# Antibody substitutions at the interface with a cupin domain protein

The target is a bacterial cupin type-2 domain-containing protein.

Target sequence: MYITDINKDIMCKTASGNSIYWMITSEIGAKNFELRYIEIPLNGKSSYGSHPHEHEVFIIKGKGKIKGKDYEKELNPLNAIFVPGGEEHQWINEGNEPFGFVCVVPRGAESESKPPCGEG

Starting antibody Fv, numbered sequentially along each chain: VH: EVQLQESGPGLVKPGGSLSLSCAASGFTFSKFHMSWVRQTPERGLEWVAYILYNGYPFYAPSTVKGRFTVSRDNAKNTLYLQMNSLTSEDTAVYYCAATRIQRRPSIDYWGQGTLVTVSS VL: DIQMTQSPASLSASVGDRVTITCRASENIYKFLAWYQQKPGKSPKLLVYNAKYLEEGVPSRFSGSGSGTDFSLTISSLQPEDFATYYCQHRFNPELTFGSGTKLEIK

Folding the sequences together gives this model.
């Protein structure tokens, strides 16, 4: 059994200015999924794009939206979102506090990530 | 400038014990996973132990068999390896090594290595 | 456990040659592979991480490629300082495994 916590020492800033915490990864023997916590700051947004891996997302705090090719949907705490592999998407902070969510991705998704840290 | 300096070079008899330490400087130690890697001409590079930034350890199962303990002191920027019940097969150059948390799974920095000799 | 098969074990080449070294994993490690250079009497030095990204300060004549189980390191035009032993390594699981090495020697 492995327990960890959000810690500024493991926080990594993306090129878009967002914070990623890779909490549970293959480094500890997680074979199927990896779990990260993401915060998008005030007036912030993720990059717009797509990738082969899927997302399973649960909103923890703040207010935001997900923007796709033909849609925009408002997101609030306790919402759950599935984004299929290959679907274009962007996460946007629409509130007055950090927009924070848990994101689960398949094993190996972070190997497609570009430096400085796992944006995607 | 990043520096990793191993200490505790030694000659020890079979069945004996030896402690290694590694002093780190030039980077934020608490943001790195640390490892011990050893080398012989016959076996090349072999992973011995790996310890996450938060102190969670992993061991090479065929190499250590409960004989080795890795630890770290983030306040002192120091990595440790306690080696017990040593045999001649443990004779090697031992490297201290550091990995950035978000650049998995590579070793970004290596020490100069320290020779451990197990011989009667 | 993931086994790493590195080929060739040794290679003789001349300055200016293009050389390619290969590494095969026994199971899918995605792109979780690194390449190291080690000169005699020195510690290893990281060249490539995540299969294809060059570490800072590594000359552009080095390149890495591959994913899944098959990976390669290419040196496009060999220089005198490139004669060394090269290792691949994965850490996709908690275990770290190195290939057996490729010794690159001057012809």
């Amino acid at each position: 059994m492995y327990i960890t916590d959000i810690n500024k020492d493991i926080m990594c800033k993306t090129a878009s200015g967002n914070s990623i915490y890779w909490m549970i990864t293959s480094e500890i023997g997680a074979k199927n999924f990896e779990l990260r916590y993401i915060e998008i700051p005030l007036n912030g947004k993720s990059s717009y794009g797509s990738h082969p891996h899927e997302h399973e997302v649960f909103i923890i705090k703040g207010k935001g939206k997900i923007k796709g090719k033909d849609y925009e949907k408002e997101l609030n705490p306790l919402n759950a979102i599935f984004v299929p592999g290959g679907e274009e998407h962007q996460w946007i902070n629409e509130g007055n506090e950090p927009f924070g969510f848990v994101c689960v991705v398949p094993r190996g998704a972070e190997s497609e990530s570009k430096p400085p840290c796992g944006e995607g | 400038e990043v520096q990793l300096q191993e200490s505790g070079p030694g000659l020890v008899k079979p069945g004996g014990s030896l402690s290694l330490s590694c002093a780190a400087s030039g980077f934020t130690f608490s943001k790195f996973h640390m490892s011990w890697v050893r080398q012989t001409p016959e076996r090349g590079l072999e992973w011995v132990a790996y310890i996450l930034y938060n102190g969670y350890p992993f061991y090479a199962p065929s190499t250590v068999k409960g004989r080795f303990t890795v630890s770290r002191d983030n306040a002192k920027n120091t990595l440790y390896l306690q080696m017990n019940s040593l045999t001649s097969e443990d004779t090697a150059v031992y490297y201290c090594a550091a990995t950035r948390i978000q650049r998995r799974p590579s070793i970004d920095y290596w020490g100069q290595g320290t020779l451990v000799t197990v011989s009667s | 456990d993931i086994q790493m098969t590195q080929s060739p074990a040794s290679l003789s080449a001349s300055v200016g040659d293009r050389v390619t070294i290969t590494c095969r994993a026994s199971e899918n490690i995605y792109k979780f592979l690194a390449w190291y250079q080690q000169k005699p009497g020195k510690s290893p030095k990281l060249l490539v991480y995540n299969a294809k990204y060059l570490e800072e300060g590594v000359p552009s004549r080095f390149s890495g490629s591959g994913s899944g189980t098959d990976f390669s390191l290419t040196i496009s035009s060999l220089q005198p300082e490139d004669f060394a032993t090269y290792y691949c390594q994965h850490r996709f699981n908690p275990e770290l495994t190195f290939g057996s090495g490729t010794k690159l020697e001057i012809k």

All structures and changes in binding described here come from a computational model, not from measurement.

## The heavy-chain loops

In round 1, heavy Y53S ranks lower than the starting design, which remains the template, the best design so far. Heavy Tyr53, in CDR-H2, hydrogen-bonds to target Thr4 and rests against target Ile10. Serine keeps a hydroxyl but probably lacks the reach to do both jobs, although the variant cannot be placed reliably.

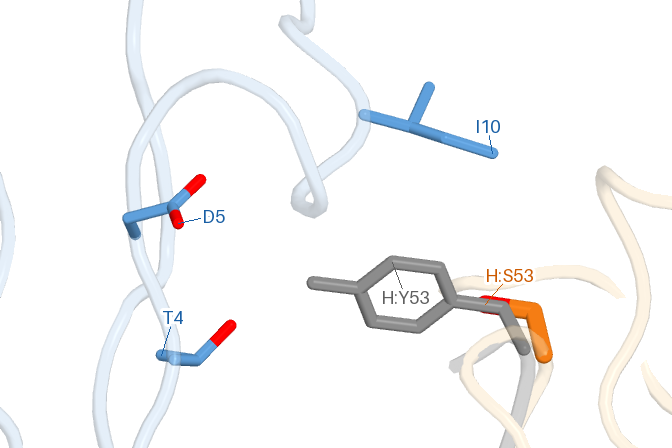
Heavy Y53S, with the old side chain in gray, the new one in orange, and target Thr4, Asp5 and Ile10 in blue. The close-ups each come from a single predicted structure, whose polar contacts are dashed; only those that persist from model to model count as bonds in the text.

Round 2, heavy Q102E/R104L, is predicted to destabilize the complex severely. In the template's CDR-H3, Gln102 hydrogen-bonds to the backbone of target Ile10 and lies against target Cys12, Trp22 and Cys117, while heavy Arg104 forms a salt bridge with target Glu110. The new arrangement is uncertain, but adding a negative charge and removing a positive one plausibly suits this acidic site poorly.

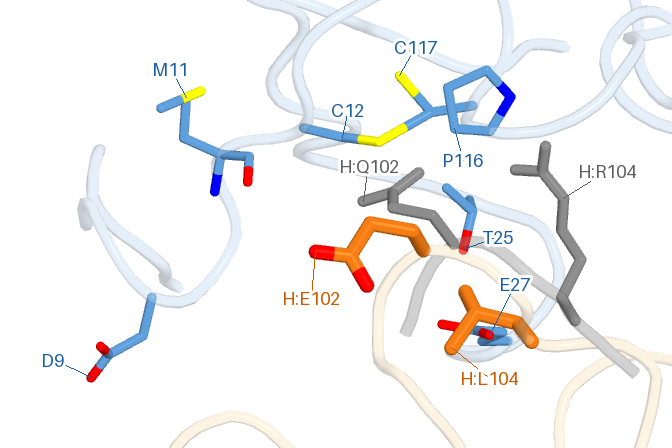
Heavy Q102E/R104L superimposed on the template's pose, near target Met11, Cys12, Glu27 and Cys117.

With heavy K31D/I101W, round 3 is less likely to bind, by the model. Heavy Lys31 originally contacts target Asp9, and heavy Ile101 meets target Ile10. Aspartate may repel its acidic neighbour, or tryptophan may be too bulky; no dependable structure emerges to support either explanation.

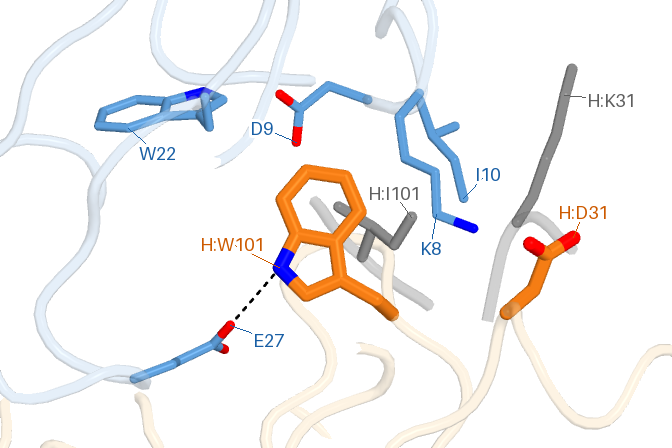
Heavy K31D/I101W with target Asp9, Ile10 and Trp22.

## CDR-H2 and the light-chain contacts

Round 4 combines heavy Y56L/light F32P and ranks far lower. Two aromatic rings are removed: heavy Tyr56 lies against target Tyr2, and light Phe32 covers target Gly108, Glu110 and Ser111. Proline could also distort CDR-L1, though the variant's geometry is unresolved.

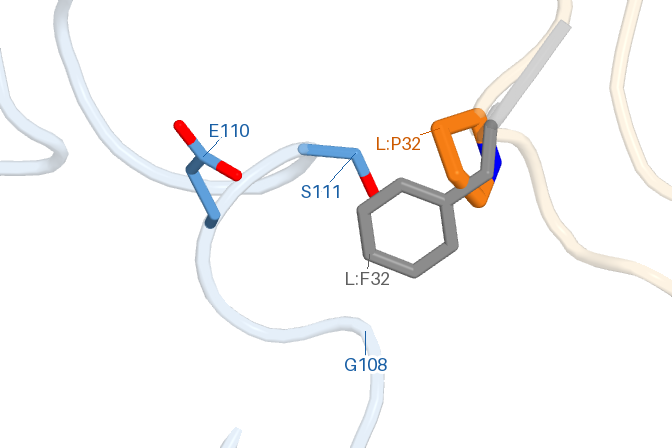
Light F32P with target Gly108, Glu110 and Ser111.

By the model, heavy Y56R/light R91G in round 5 is much less likely to bind. The ring beside target Tyr2 is again removed, now together with the salt bridge from light Arg91 to target Glu27. No trustworthy pose results, and since heavy Tyr56 is replaced only alongside other substitutions, its own contribution remains unknown.

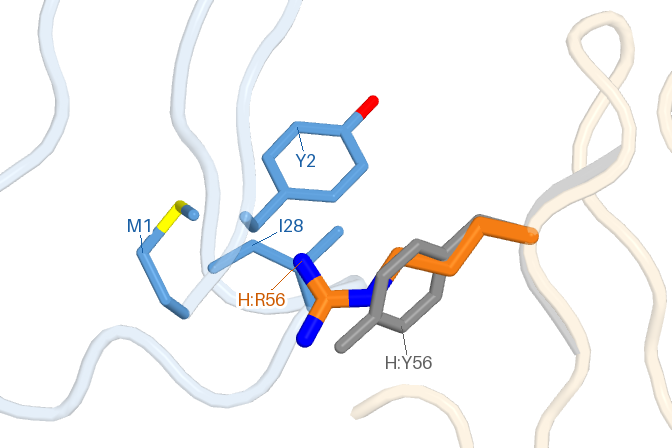
Heavy Y56R overlaid on the template's pose, with target Met1, Tyr2 and Ile28.

Light F32Y, in round 6, is predicted to stabilize the complex and becomes the template. Where phenylalanine offers only packing, tyrosine hydrogen-bonds to target Glu110. Heavy Arg103 also gains a salt bridge to target Glu34 and contacts with target Trp22 and Glu110. Adding a hydroxyl while retaining the ring seems to suit this polar patch, perhaps partly through a rearrangement of CDR-H3.

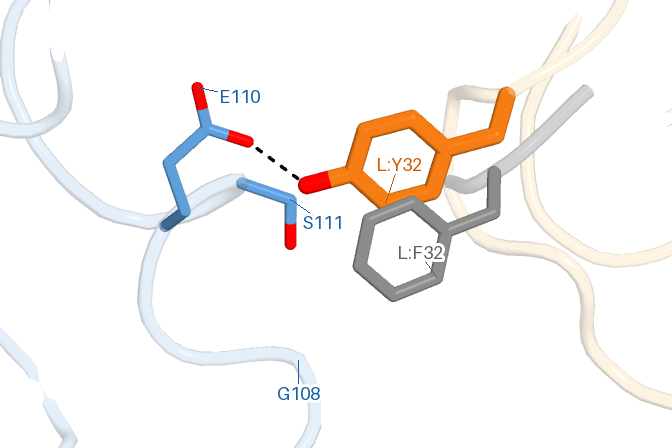
Light F32Y with target Gly108, Glu110 and Ser111.

## CDR-H3 and CDR-L3

Round 7, heavy R103L/light F92L, ranks lower than the new template. Heavy Arg103 forms salt bridges with target Glu34 and Glu110, whereas its leucine replacement settles against target Pro116 and Cys117. The bridge from light Lys31 to target Glu110 also disappears. Light Leu92 preserves the backbone hydrogen bond to target Ser26 and the contact with target Arg107, so lost charge pairing is the likelier cause, though it is not isolated.

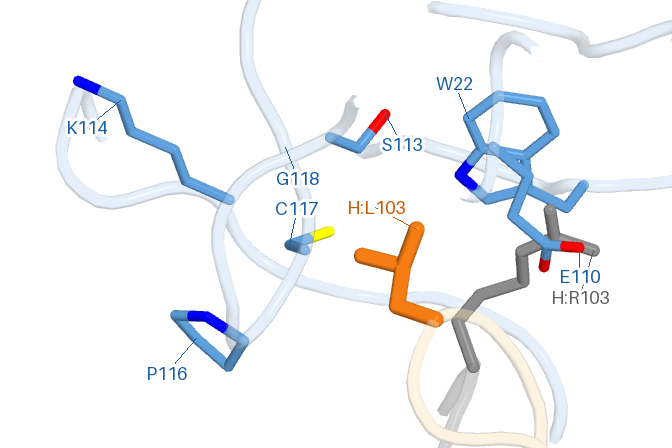
Heavy R103L with target Trp22, Glu110, Pro116 and Cys117.

In round 8, heavy I101V/P105L is more likely to bind, by the model, and both substitutions enter the template. The smaller valine still meets target Ile10, while neither proline nor leucine at heavy position 105 holds a lasting contact. Heavy Gln102 gains a hydrogen bond to the backbone of target Met11 and packing with target Cys12, and heavy Arg104 reaches target Thr25. The benefit may come from a reshaped loop. Heavy Arg103 meanwhile gives up the contacts acquired in round 6, which therefore appear dispensable in this setting.

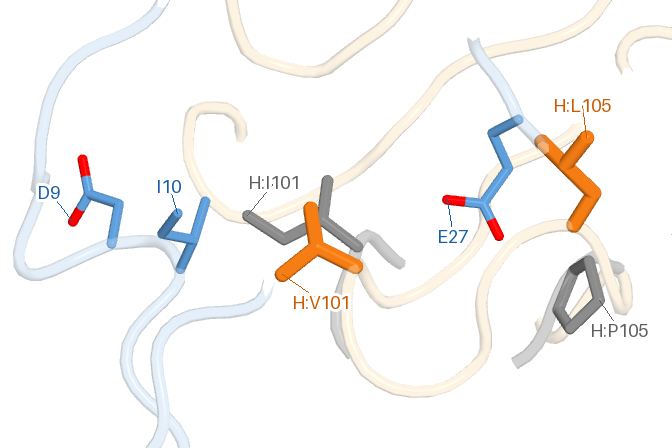
Heavy I101V/P105L with target Asp9, Ile10 and Glu27.

Light N93G ranks about level with the template in round 9 and is not retained. Asparagine only grazes target Ser26, Glu27 and Arg107, and glycine is similarly marginal near target Ser26, Glu27 and Gly29, so there is apparently little to lose.

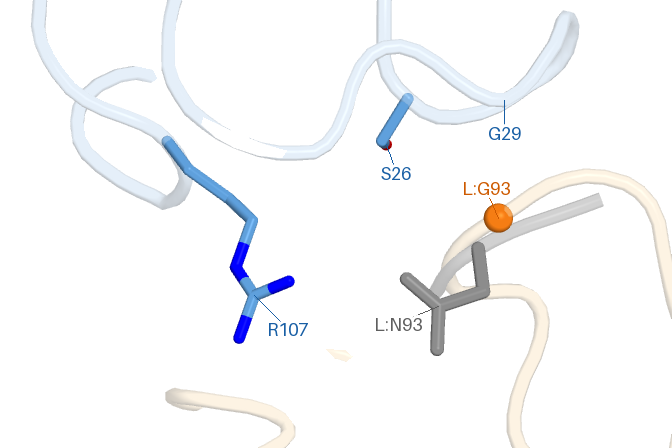
Light N93G with target Ser26, Gly29 and Arg107.

## CDR-H3 and the CDR-L2 edge

Round 10, heavy L105V/light Y53G, leaves predicted stability essentially unchanged, and the template stands. Heavy position 105 still has no consistent partner, and glycine forfeits the contact of light Tyr53 with target Pro115. Heavy Gln102 and light Tyr32 also lose contacts. These losses may be offset by a new hydrogen bond from light Tyr30 to the backbone of target Arg107 and a salt bridge from light Lys31 to target Glu110.

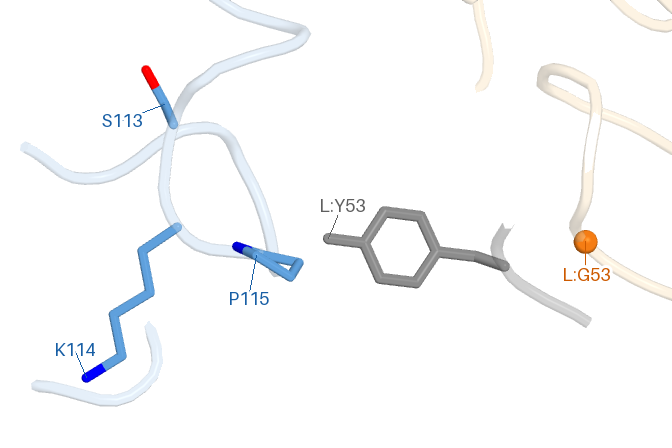
Light Y53G with target Ser113, Lys114 and Pro115.

For heavy V101H/light Y53D in round 11, the model predicts a strongly destabilized complex. Histidine keeps the contact with target Ile10, aspartate leaves target Pro115, and heavy Gln102 loses its bond to target Met11. Round 10 tolerates both losses, so they seem insufficient as an explanation. A larger, polar histidine against a hydrophobic residue, or a new negative charge near the target's acidic stretch, may matter more.

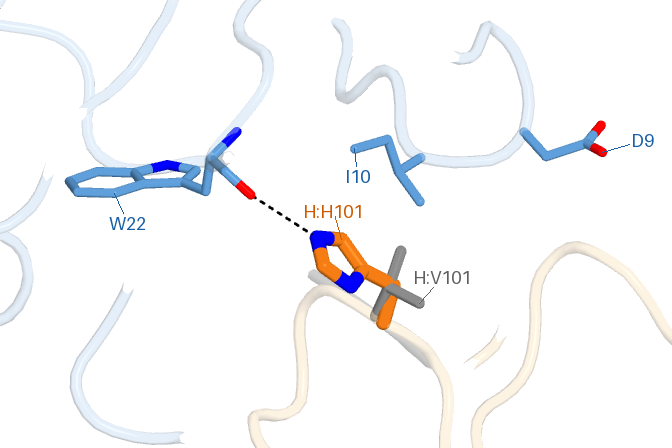
Heavy V101H with target Asp9, Ile10 and Trp22.

## The target's Arg107–Glu112 segment and N-terminus

Round 12 introduces heavy D108E/light F92G, which ranks higher and becomes the template. Neither acid at heavy position 108 engages the target steadily, and glycine gives up the contact of light Phe92 with target Arg107. Light Tyr32, however, now lies against target Ser26 and Arg107 and hydrogen-bonds to the backbone of target Gly108. Removing one ring may make room for the other, although an indirect effect of heavy Glu108 cannot be excluded.

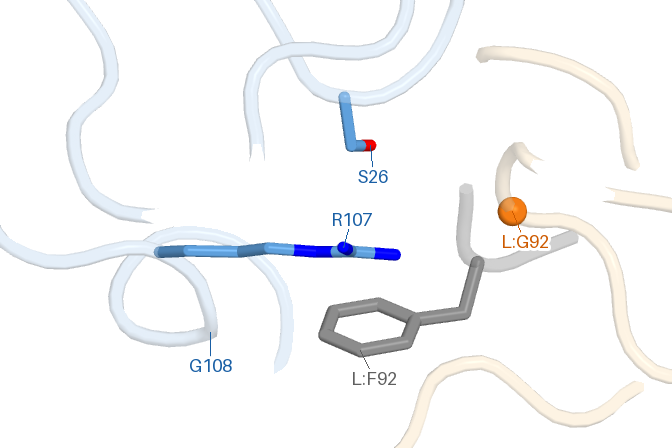
Light F92G with target Ser26, Arg107 and Gly108.

Heavy Y53E/light Y32Q makes round 13 less likely to bind, by the model. Heavy Glu53 loses the hydrogen bond to target Thr4 and merely brushes target Ile10, while light Gln32 only skims the surface that tyrosine covers. Salt bridges from heavy Arg104 to target Glu110 and from light Lys31 to target Glu112 also vanish. Flexible polar side chains seem a poor replacement for the ring at one or both sites.

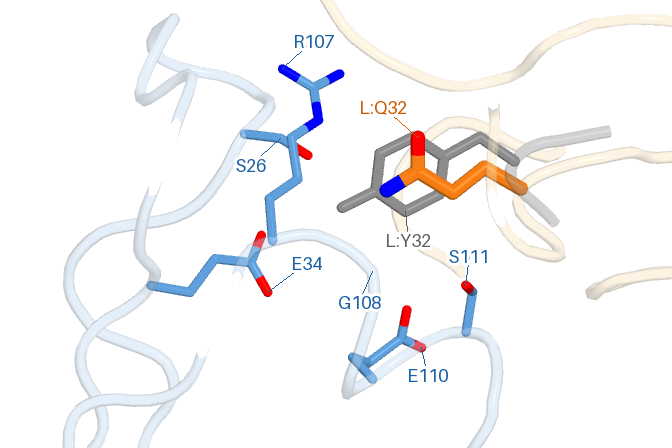
Light Y32Q with target Ser26, Arg107, Gly108 and Ser111.

In round 14, heavy N54S/light N50D ranks far below the template. The shorter serine loses the hydrogen bond of heavy Asn54 to target Tyr2, and aspartate drops the contact of light Asn50 with target Ser111. Light Lys31 also loses its backbone hydrogen bond to target Ser111 and its salt bridge with target Glu112. Repulsion between the new aspartate and the target's glutamates is plausible, but either substitution could be responsible.

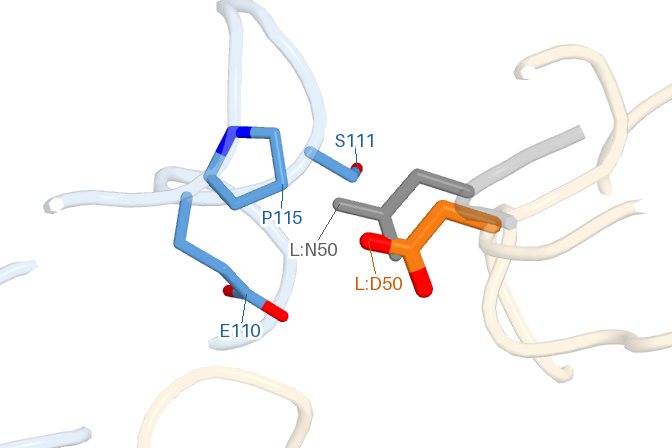
Light N50D with target Glu110, Ser111 and Pro115.

## The interface as a whole

The best design is the template from round 12, carrying heavy I101V/P105L/D108E and light F32Y/F92G. It ranks far higher than the start, and its interface is predicted with confidence.

Its sequence is: VH: EVQLQESGPGLVKPGGSLSLSCAASGFTFSKFHMSWVRQTPERGLEWVAYILYNGYPFYAPSTVKGRFTVSRDNAKNTLYLQMNSLTSEDTAVYYCAATRVQRRLSIEYWGQGTLVTVSS VL: DIQMTQSPASLSASVGDRVTITCRASENIYKYLAWYQQKPGKSPKLLVYNAKYLEEGVPSRFSGSGSGTDFSLTISSLQPEDFATYYCQHRGNPELTFGSGTKLEIK

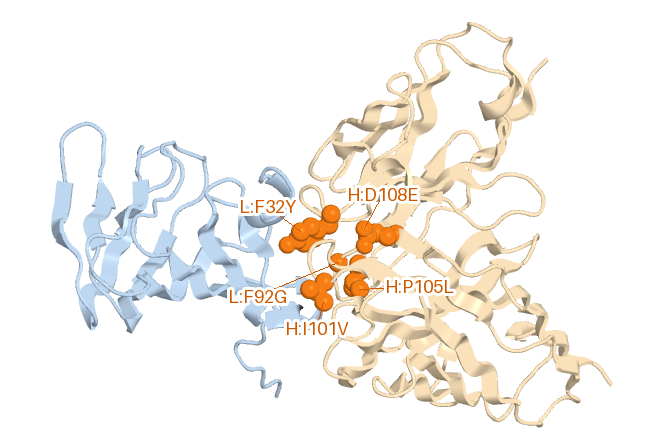
The final complex, with the target in pale blue, the binder in pale orange and side chains that differ from the start as orange spheres.

At the target's N-terminus, the predictions favor aromatic packing supported by hydrogen bonds. Heavy Tyr53 spans target Thr4 and Ile10, while heavy Leu52, Asn54 and Tyr56 gather around target Tyr2. A compact hydrophobic residue at heavy 101 suits target Ile10, and neutral heavy Gln102 bonds to the adjacent backbone.

Against the target's acidic residues, the favored design presents positive charge. Heavy Arg104 pairs with target Glu27, Glu34 and Glu110, light Arg91 with target Glu110, and light Lys31 with target Glu112. Tyrosine at light 32 is the only improvement traced to a single substitution. Glycine is tolerated at light 53 and 93, and at light 92 it accompanies a gain.

The predictions disfavor variants that introduce acidic residues at contact positions, remove interface arginines, place bulky rings at heavy 101, or strip the rings from heavy 53, heavy 56 or light 32. Except at heavy 53, these cautions rest on paired substitutions and are less certain for any one position.